# Tuning an antibody against a putative methyltransferase

The target is a putative S-adenosylmethionine-dependent methyltransferase from Lactobacillales, possibly just one domain of it. The site combines parts of helices and strands with loops that carry both aromatic and polar side chains.

Target sequence: MANLDLQFADKRKYDHVLDIGVGNGATTKYISTHFFCNSIIGIDISEKAIEQAKTKNLENNIRFEKRDIKETQYPSESFELICAFQNHFHWEDLHQSFLEIKRIMSKDGILL

Starting antibody Fv: VH: QVQLQESGPGLVKPSETLSLTCTVSGSDDEDYNNHWVRQPPGKGLEGLGVIKSRDMVLYNSALMSRVTISKDNSKSQVSLKMSSLTAADTAVYYCARNSYNGSDFVWGQGTTVTVSS VL: DIQMTQSPSSLSASLGDRVTISCSASQGYFPPVNWYQQKPDGTVKLLIYYTDELASGVPSRFSGSGSGTDYTLTISSLQPEDIATYYCQQNSGGLRTFGGGTKLEIK

Co-folded model of the target and the binder:
Amino acid sequence: MANLDLQFADKRKYDHVLDIGVGNGATTKYISTHFFCNSIIGIDISEKAIEQAKTKNLENNIRFEKRDIKETQYPSESFELICAFQNHFHWEDLHQSFLEIKRIMSKDGILL
Amino acid sequence: QVQLQESGPGLVKPSETLSLTCTVSGSDDEDYNNHWVRQPPGKGLEGLGVIKSRDMVLYNSALMSRVTISKDNSKSQVSLKMSSLTAADTAVYYCARNSYNGSDFVWGQGTTVTVSS
Amino acid sequence: DIQMTQSPSSLSASLGDRVTISCSASQGYFPPVNWYQQKPDGTVKLLIYYTDELASGVPSRFSGSGSGTDYTLTISSLQPEDIATYYCQQNSGGLRTFGGGTKLEIK
């Protein structure tokens, strides 16, 4: 995980960032500590994961939301950086998830 | 229980370089941000920059040519240097700190810097 | 950089009054906003983070709201210890950008 961000991300500042699959909040913390971000939204389909992540976060530019990556309802071209570090996509869901990621990613956005 | 103390000269001459130090105690967080903020007399607060525990720095764009922020982990210190001082740089200088996992944004008491001949 | 415009610059109110302070951001998207209290002795503390979340240990008479470019801090019933200068603040990628402040006095 640390090697990926150092090797592929020349840019250290991003406008709007999406973290897919928040889990226990570790990936969102990683993003927050390794980049300067105007906003970070962490999403997970598990309400329990979202509640756990909220209890650990005091950064004022991070929000956690319960959302399904297959249909996020975010506006198109919303995110400069989308992270999916610890996701296990089922084969049947992969196409739908990538179409939504492509839709919400900004022009010249990065998927990590 | 995180405590911050600013230190440095109270009086500095124009054109010289200001050097301030923030000593941090009572923190065991590995992931933190250290900030410098100033307040000129009778005016509002102005953020100068932030340094992350991983040594990345972001500066106020209006001041970035004159400001350097660094840290020394062995001394638990964060430093501010500001070159080419003018009277407009007279202010109270605060350091502040937050961490991802649990502390509210904490401020030092501030140190007054006067730029005068 | 994001600019924050805060109003009024000063305000005088009676004990028990409802007080509202406004802050406008220069950009047209949804940046989160913090509110800080600076006591007359210069000490600064966080009151509200992420627009409407009450910071630890802050009395419930303080509240925040807002969306888009417009944000407010409300004190529902002014107390003597609320004499202070109040600042809104936006986090621009980690950099703290503050409004001009509102000095609150008890008349």

All structures and binding effects described here are inferred by computation, not observed in experiments. Numbering runs sequentially along each chain, without a standard antibody scheme.

In the starting model, the binding loop CDR-H2 covers target His34 and Phe36, while CDR-H1 and CDR-H3 meet target Lys29 and Glu59. The light chain lies against target Asn60 through Arg63 and reaches Asn38. This design is the first running best, and each step mutates the running best and is compared with it.

## 1. Light-chain Y50Q

What happens when Y50Q trades an aromatic ring in CDR-L2 for an amide? The variant ranks about the same and is not kept.

Light-chain Tyr50 rests against target Asn61, Ile62 and Arg63. Glutamine instead touches target Asn60 and hydrogen-bonds to the backbone of Glu59. Elsewhere, heavy-chain Tyr100 gains contact with target Glu59, and the backbone of light-chain Phe30 bonds to target Arg63. These gains may offset the lost ring packing.

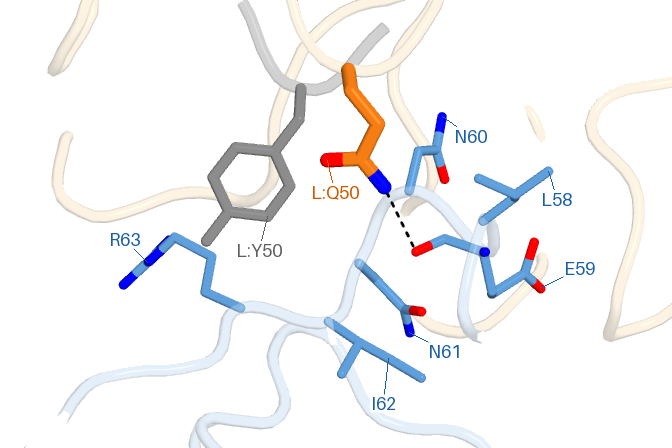
Light-chain Y50Q beside target Leu58 through Arg63, with the old side chain gray, the new one orange and target residues blue. Only one of the repeated predictions is pictured each time, with dashes for its possible hydrogen bonds; the text counts only contacts that most of the models share.

## 2. Heavy-chain M56Y

How does CDR-H2 respond when M56Y turns a methionine into tyrosine? Predicted affinity falls sharply, so methionine stays.

Heavy-chain Met56 lies against target His34 and Phe36. The variant cannot be placed reliably, leaving its contacts unknown. A flexible, unbranched methionine may adapt to those two rings in a way that rigid tyrosine cannot.

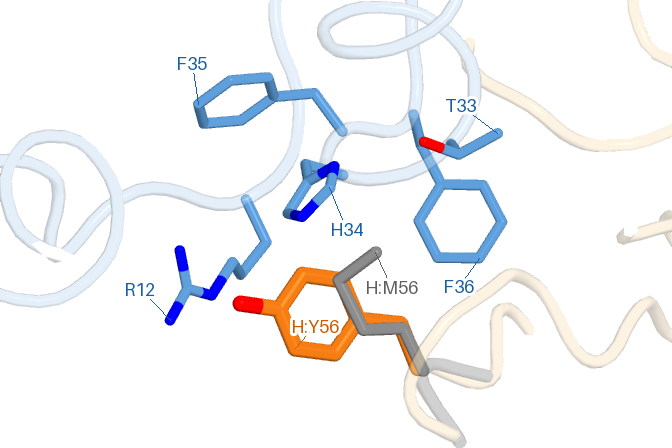
Heavy-chain M56Y, laid onto the earlier pose, near target His34, Phe35 and Phe36.

## 3. Light-chain Y29I

What does Y29I, a smaller, branched side chain in CDR-L1, do? It is expected to hurt binding and is dropped.

Light-chain Tyr29 only grazes target His16, and the variant has no dependable modelled complex. So slight a contact hardly explains the loss, though the ring might help support its own loop.

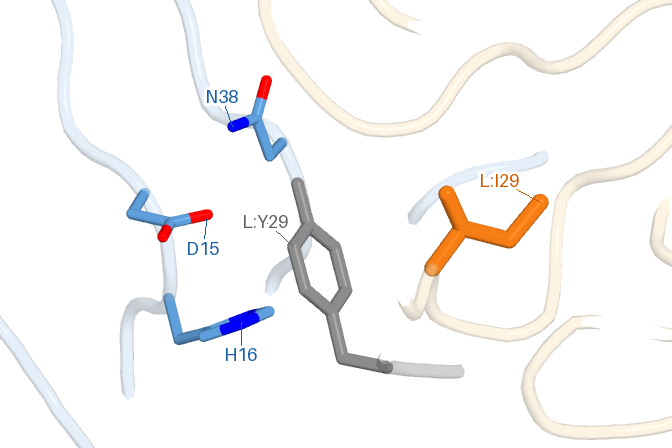
Light-chain Y29I, laid onto the earlier pose, near target Asp15, His16 and Asn38.

## 4. Heavy-chain R54H and light-chain P32Q

What follows from pairing R54H in CDR-H2 with P32Q in CDR-L1? The result is a much poorer predicted binder, and neither mutation is kept.

Heavy-chain Arg54 leans on target His34 and hydrogen-bonds to it, while light-chain Pro32 sits against target Asn60 and Asn61. How the variant docks is uncertain. Histidine has less reach than arginine, and glutamine lacks proline's backbone constraint, so either mutation could be responsible.

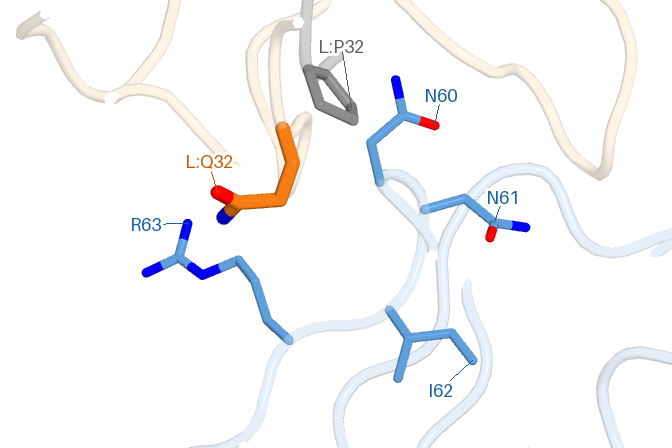
Light-chain P32Q beside target Asn60, Asn61, Ile62 and Arg63.

## 5. Heavy-chain K52G and S99N

Suppose K52G removes a CDR-H2 side chain while S99N enlarges one in CDR-H3: how does the design fare? It ranks far worse, and the running best stands.

Heavy-chain Lys52 hydrogen-bonds to the backbone of target Ser32 and touches Phe36, whereas heavy-chain Ser99 just brushes target Leu58. No trustworthy arrangement emerges for the variant. Glycine may cost packing and loosen the loop, but its effect cannot be separated from the asparagine's.

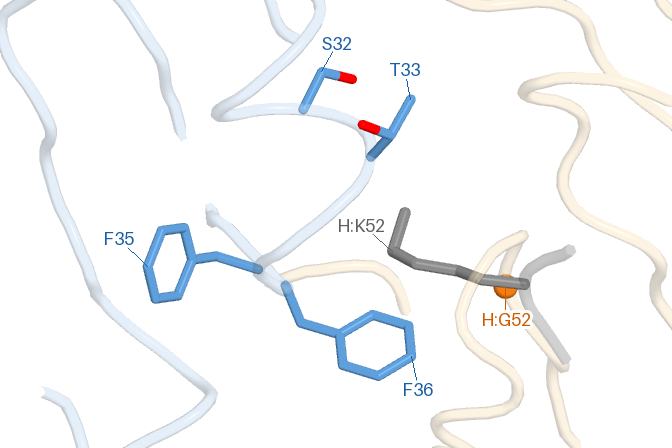
Heavy-chain K52G, laid onto the earlier pose, near target Ser32, Thr33, Phe35 and Phe36.

## 6. Light-chain N91K

What is the effect of N91K, which puts a positive charge in CDR-L3? It is predicted to be harmful, so asparagine remains.

Light-chain Asn91 nestles against target Asn60 and hydrogen-bonds to it. The lysine's contacts are unresolved. A short amide can both donate and accept hydrogen bonds, which probably suits this spot better than a long side chain that only donates.

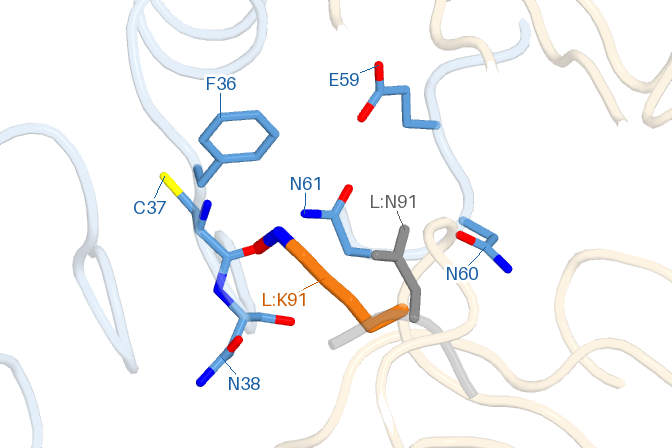
Light-chain N91K with target Asn38, Glu59, Asn60 and Asn61.

## 7. Heavy-chain D104V

How about D104V, exchanging an acid in CDR-H3 for a hydrophobic residue? Predicted affinity falls, and the mutation is set aside.

Heavy-chain Asp104 has no consistent contact with the target, and the variant's placement is unclear, so contacts offer no explanation. An effect on loop shape is one possibility.

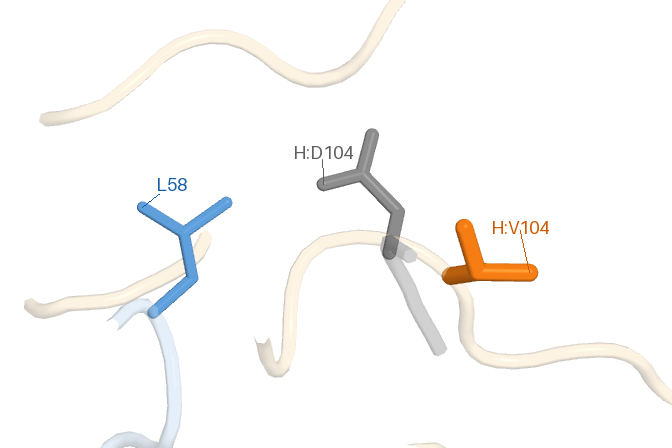
Heavy-chain D104V with target Leu58.

## 8. Heavy-chain L58K and light-chain N34D

What comes of adding two charges, through L58K in CDR-H2 and N34D in CDR-L1? The pair ranks worse and is not carried forward.

Heavy-chain Leu58 touches target Phe36, and light-chain Asn34 contacts target Asn60 with a hydrogen bond. The variant gives no reliable structure of the complex. Burying either charge without a partner could be costly, though this step cannot show which matters.

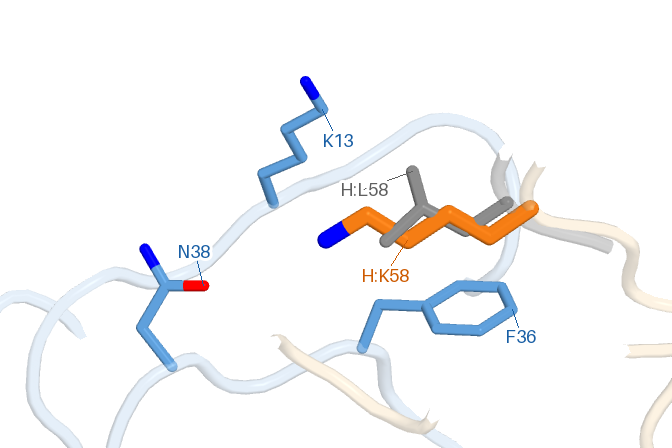
Heavy-chain L58K near target Lys13, Phe36 and Asn38.

## 9. Light-chain S92D

What is the effect of S92D, which puts a negative charge in CDR-L3? Predicted affinity rises, and the variant becomes the running best.

Light-chain Ser92 scarcely reaches target Lys13 and Asn38. Aspartate forms a salt bridge with that lysine, and heavy-chain Tyr100 also gains contact with target Glu59. Turning a marginal contact into a charge pair plausibly accounts for the gain.

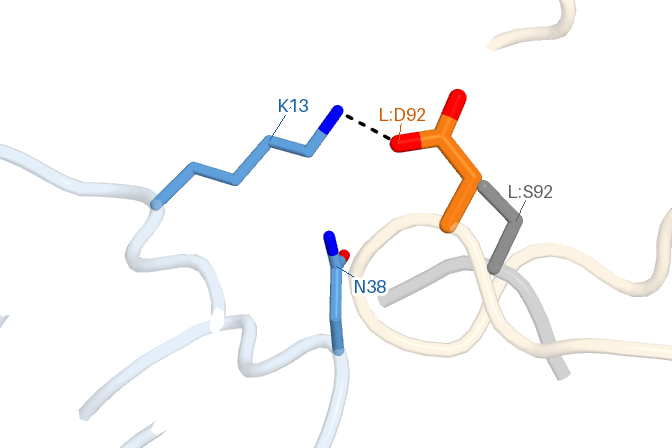
Light-chain S92D beside target Lys13 and Asn38.

## 10. Heavy-chain Y100F and light-chain G93S

How do two small mutations, Y100F in CDR-H3 and G93S in CDR-L3, work together? They make a poorer predicted binder, and both are dropped.

Heavy-chain Phe100 keeps the tyrosine's contacts, including a backbone hydrogen bond with target Leu58, and adds target Thr28. Light-chain Ser93 keeps its backbone bond to target Asn38, which gains bonds to light-chain Asn91 and Gly94. However, light-chain Asp92 loses its salt bridge with target Lys13. That loss may contribute, but the contacts do not settle the cause.

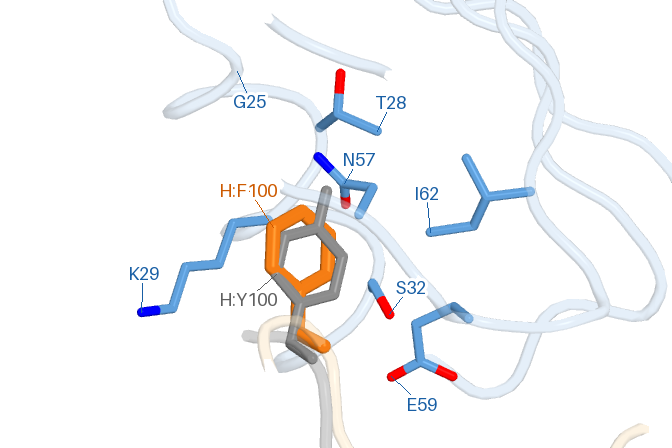
Heavy-chain Y100F among target Thr28, Lys29, Ser32, Asn57, Glu59 and Ile62.

## 11. Heavy-chain M56L

What happens when M56L swaps one hydrophobic CDR-H2 residue for another of similar size? It is expected to hurt binding, and methionine is retained.

In the running best, heavy-chain Met56 touches target His34, Phe35 and Phe36. Leucine keeps His34 and Phe36 but exchanges Phe35 for target Arg12. Together with the tyrosine result, this suggests that methionine's slender, flexible shape matters beyond hydrophobicity alone.

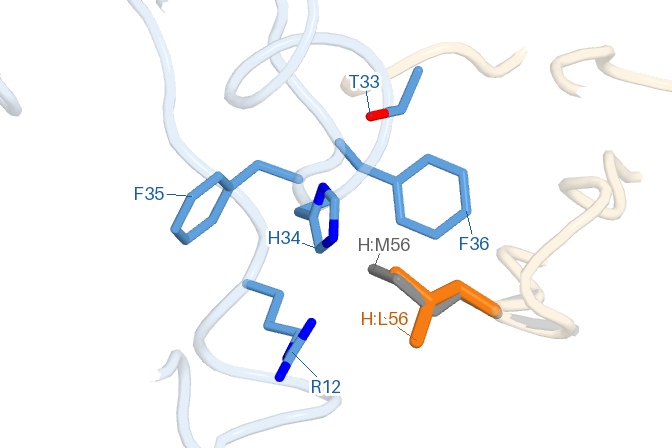
Heavy-chain M56L near target Arg12, His34, Phe35 and Phe36.

## 12. Heavy-chain L58N and light-chain G93Y

What if L58N brings an amide to CDR-H2 while G93Y brings a ring to CDR-L3? The design ranks far better, and both mutations join the running best.

Heavy-chain Leu58 lies against target Lys13 and Phe36; asparagine keeps the Phe36 contact and hydrogen-bonds to the lysine. Light-chain Tyr93 preserves the backbone bond to target Asn38 and spreads across target Lys13, Tyr14, Asp15, Phe36 and Asn38. Meanwhile, light-chain Asp92 loses its salt bridge, and heavy-chain Asp31 its packing against target Lys29.

The broad aromatic contact and new hydrogen bond seem to outweigh these losses, although neither mutation is tested alone.

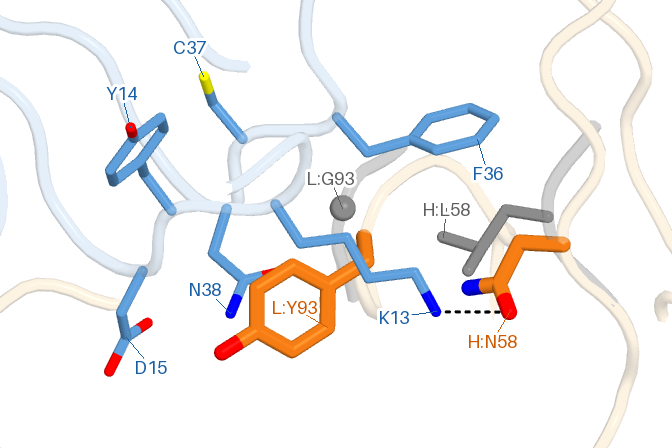
Light-chain G93Y and heavy-chain L58N with target Lys13, Tyr14, Asp15, Phe36, Cys37 and Asn38.

## 13. Heavy-chain G102L and light-chain G94V

How does the design fare when G102L in CDR-H3 and G94V in CDR-L3 give two glycines hydrophobic side chains? Predicted affinity falls steeply, so both glycines stay.

Heavy-chain Gly102 skims target Leu58, and light-chain Gly94 skims target Phe36 and Cys37. The variant cannot be positioned with confidence. Either site may lack room for a side chain or need backbone angles that favor glycine.

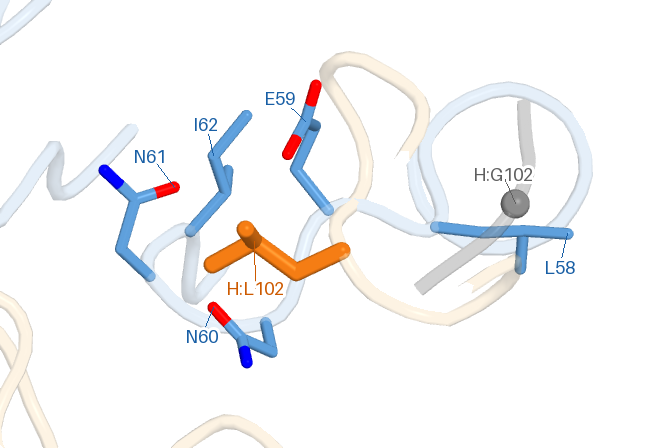
Heavy-chain G102L, laid onto the earlier pose, near target Leu58 through Ile62.

## 14. Heavy-chain K52L

What does K52L do by replacing a charged CDR-H2 residue with leucine? It is predicted to be harmless but brings no clear gain, so the running best is unchanged.

Leucine loses the hydrogen bond from heavy-chain Lys52 to the backbone of target Ser32, yet still touches target Thr33, Phe35 and Phe36. Heavy-chain Ser53 gains a bond to the backbone of target Thr33, and heavy-chain Asn98 settles against target Glu59. Packing may matter more than charge here, which also fits the glycine variant in step 5.

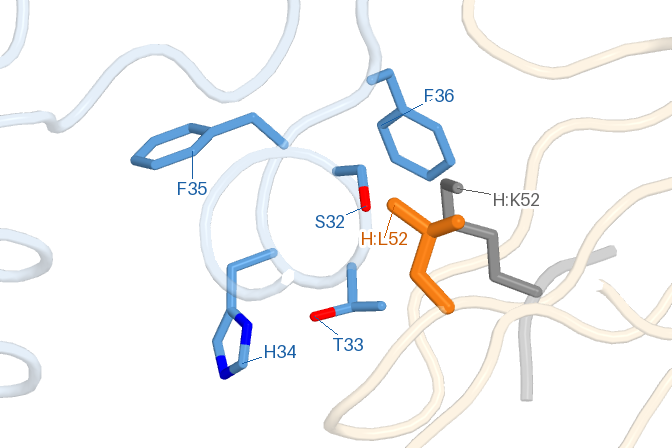
Heavy-chain K52L beside target Ser32 through Phe36.

## 15. Heavy-chain N58W and light-chain G94I

What results from adding bulk with N58W in CDR-H2 and G94I in CDR-L3? The pair is predicted to be very harmful and is discarded.

Heavy-chain Asn58 bonds to target Lys13 and touches Phe36, which light-chain Gly94 also approaches. The new contacts cannot be established, but crowding around that target ring is plausible. Both variants replacing light-chain Gly94 rank far worse, though each carries a second mutation.

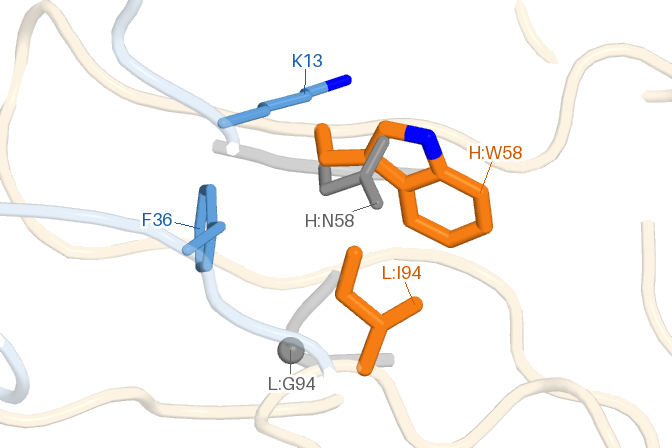
Heavy-chain N58W and light-chain G94I, laid onto the earlier pose, near target Lys13 and Phe36.

## 16. Heavy-chain F105L

What happens when F105L replaces a ring near the base of CDR-H3 with leucine? The variant is a better predicted binder and becomes the running best.

Neither side chain makes lasting contact with the target. Elsewhere, heavy-chain Asp29 gains a salt bridge with target Lys29, and heavy-chain Lys52 bonds to the backbone of target Phe35. Light-chain Tyr93 trades target Asp15 for Cys37, and heavy-chain Asp31 leaves target Thr33. The benefit appears indirect, perhaps through a shift in how the loops sit.

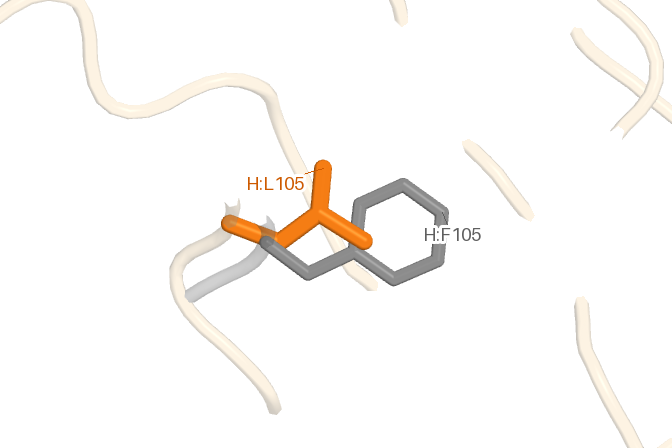
Heavy-chain F105L, with the old binder laid onto the new pose and no target residue close enough to draw.

## What the predictions favor

The best design overall comes from step 16. It carries heavy-chain L58N and F105L with light-chain S92D and G93Y, ranks far better than the start, and has a confidently predicted interface.

Final sequence: VH: QVQLQESGPGLVKPSETLSLTCTVSGSDDEDYNNHWVRQPPGKGLEGLGVIKSRDMVNYNSALMSRVTISKDNSKSQVSLKMSSLTAADTAVYYCARNSYNGSDLVWGQGTTVTVSS VL: DIQMTQSPSSLSASLGDRVTISCSASQGYFPPVNWYQQKPDGTVKLLIYYTDELASGVPSRFSGSGSGTDYTLTISSLQPEDIATYYCQQNDYGLRTFGGGTKLEIK

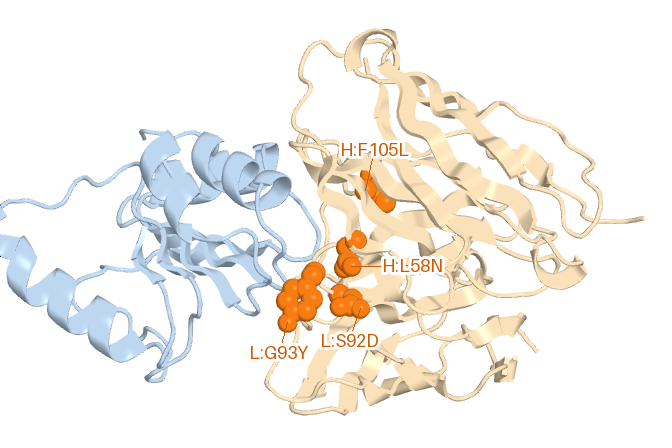
The final complex, with the target pale blue, the binder pale orange and side chains that differ from the start as orange spheres.

Around target His34 and Phe36, the predictions favor adaptable packing: methionine at heavy-chain 56 and a substantial aliphatic portion, from lysine or leucine, at heavy-chain 52. Near target Lys13, Phe36 and Asn38, they favor aromatic light-chain Tyr93 together with the small amide of heavy-chain Asn58. An acid at light-chain 92 is predicted to help when introduced, although its salt bridge does not persist, nor does the bond from heavy-chain Asn58 to target Lys13.

The rest of the modelled site calls largely for polar partners. Target Glu59 pairs with heavy-chain Asn33 and Asn98 and light-chain Arg96, while target Asn60 bonds to light-chain Tyr36, Gln89 and Asn91. Acids and rings meet the basic residues: heavy-chain Asp29 and Tyr100 at target Lys29, and light-chain Asp52, Glu53 and Tyr50 at target Arg63. Behind the interface, leucine is preferred to phenylalanine at heavy-chain 105.

The predictions disfavor tyrosine or leucine at heavy-chain 56, valine at heavy-chain 104, lysine at light-chain 91 and isoleucine at light-chain 29. On the weaker evidence of paired mutations, they also favor keeping heavy-chain Arg54 and Gly102 and light-chain Pro32 and Gly94, and avoiding glycine at heavy-chain 52 and lysine or tryptophan at heavy-chain 58.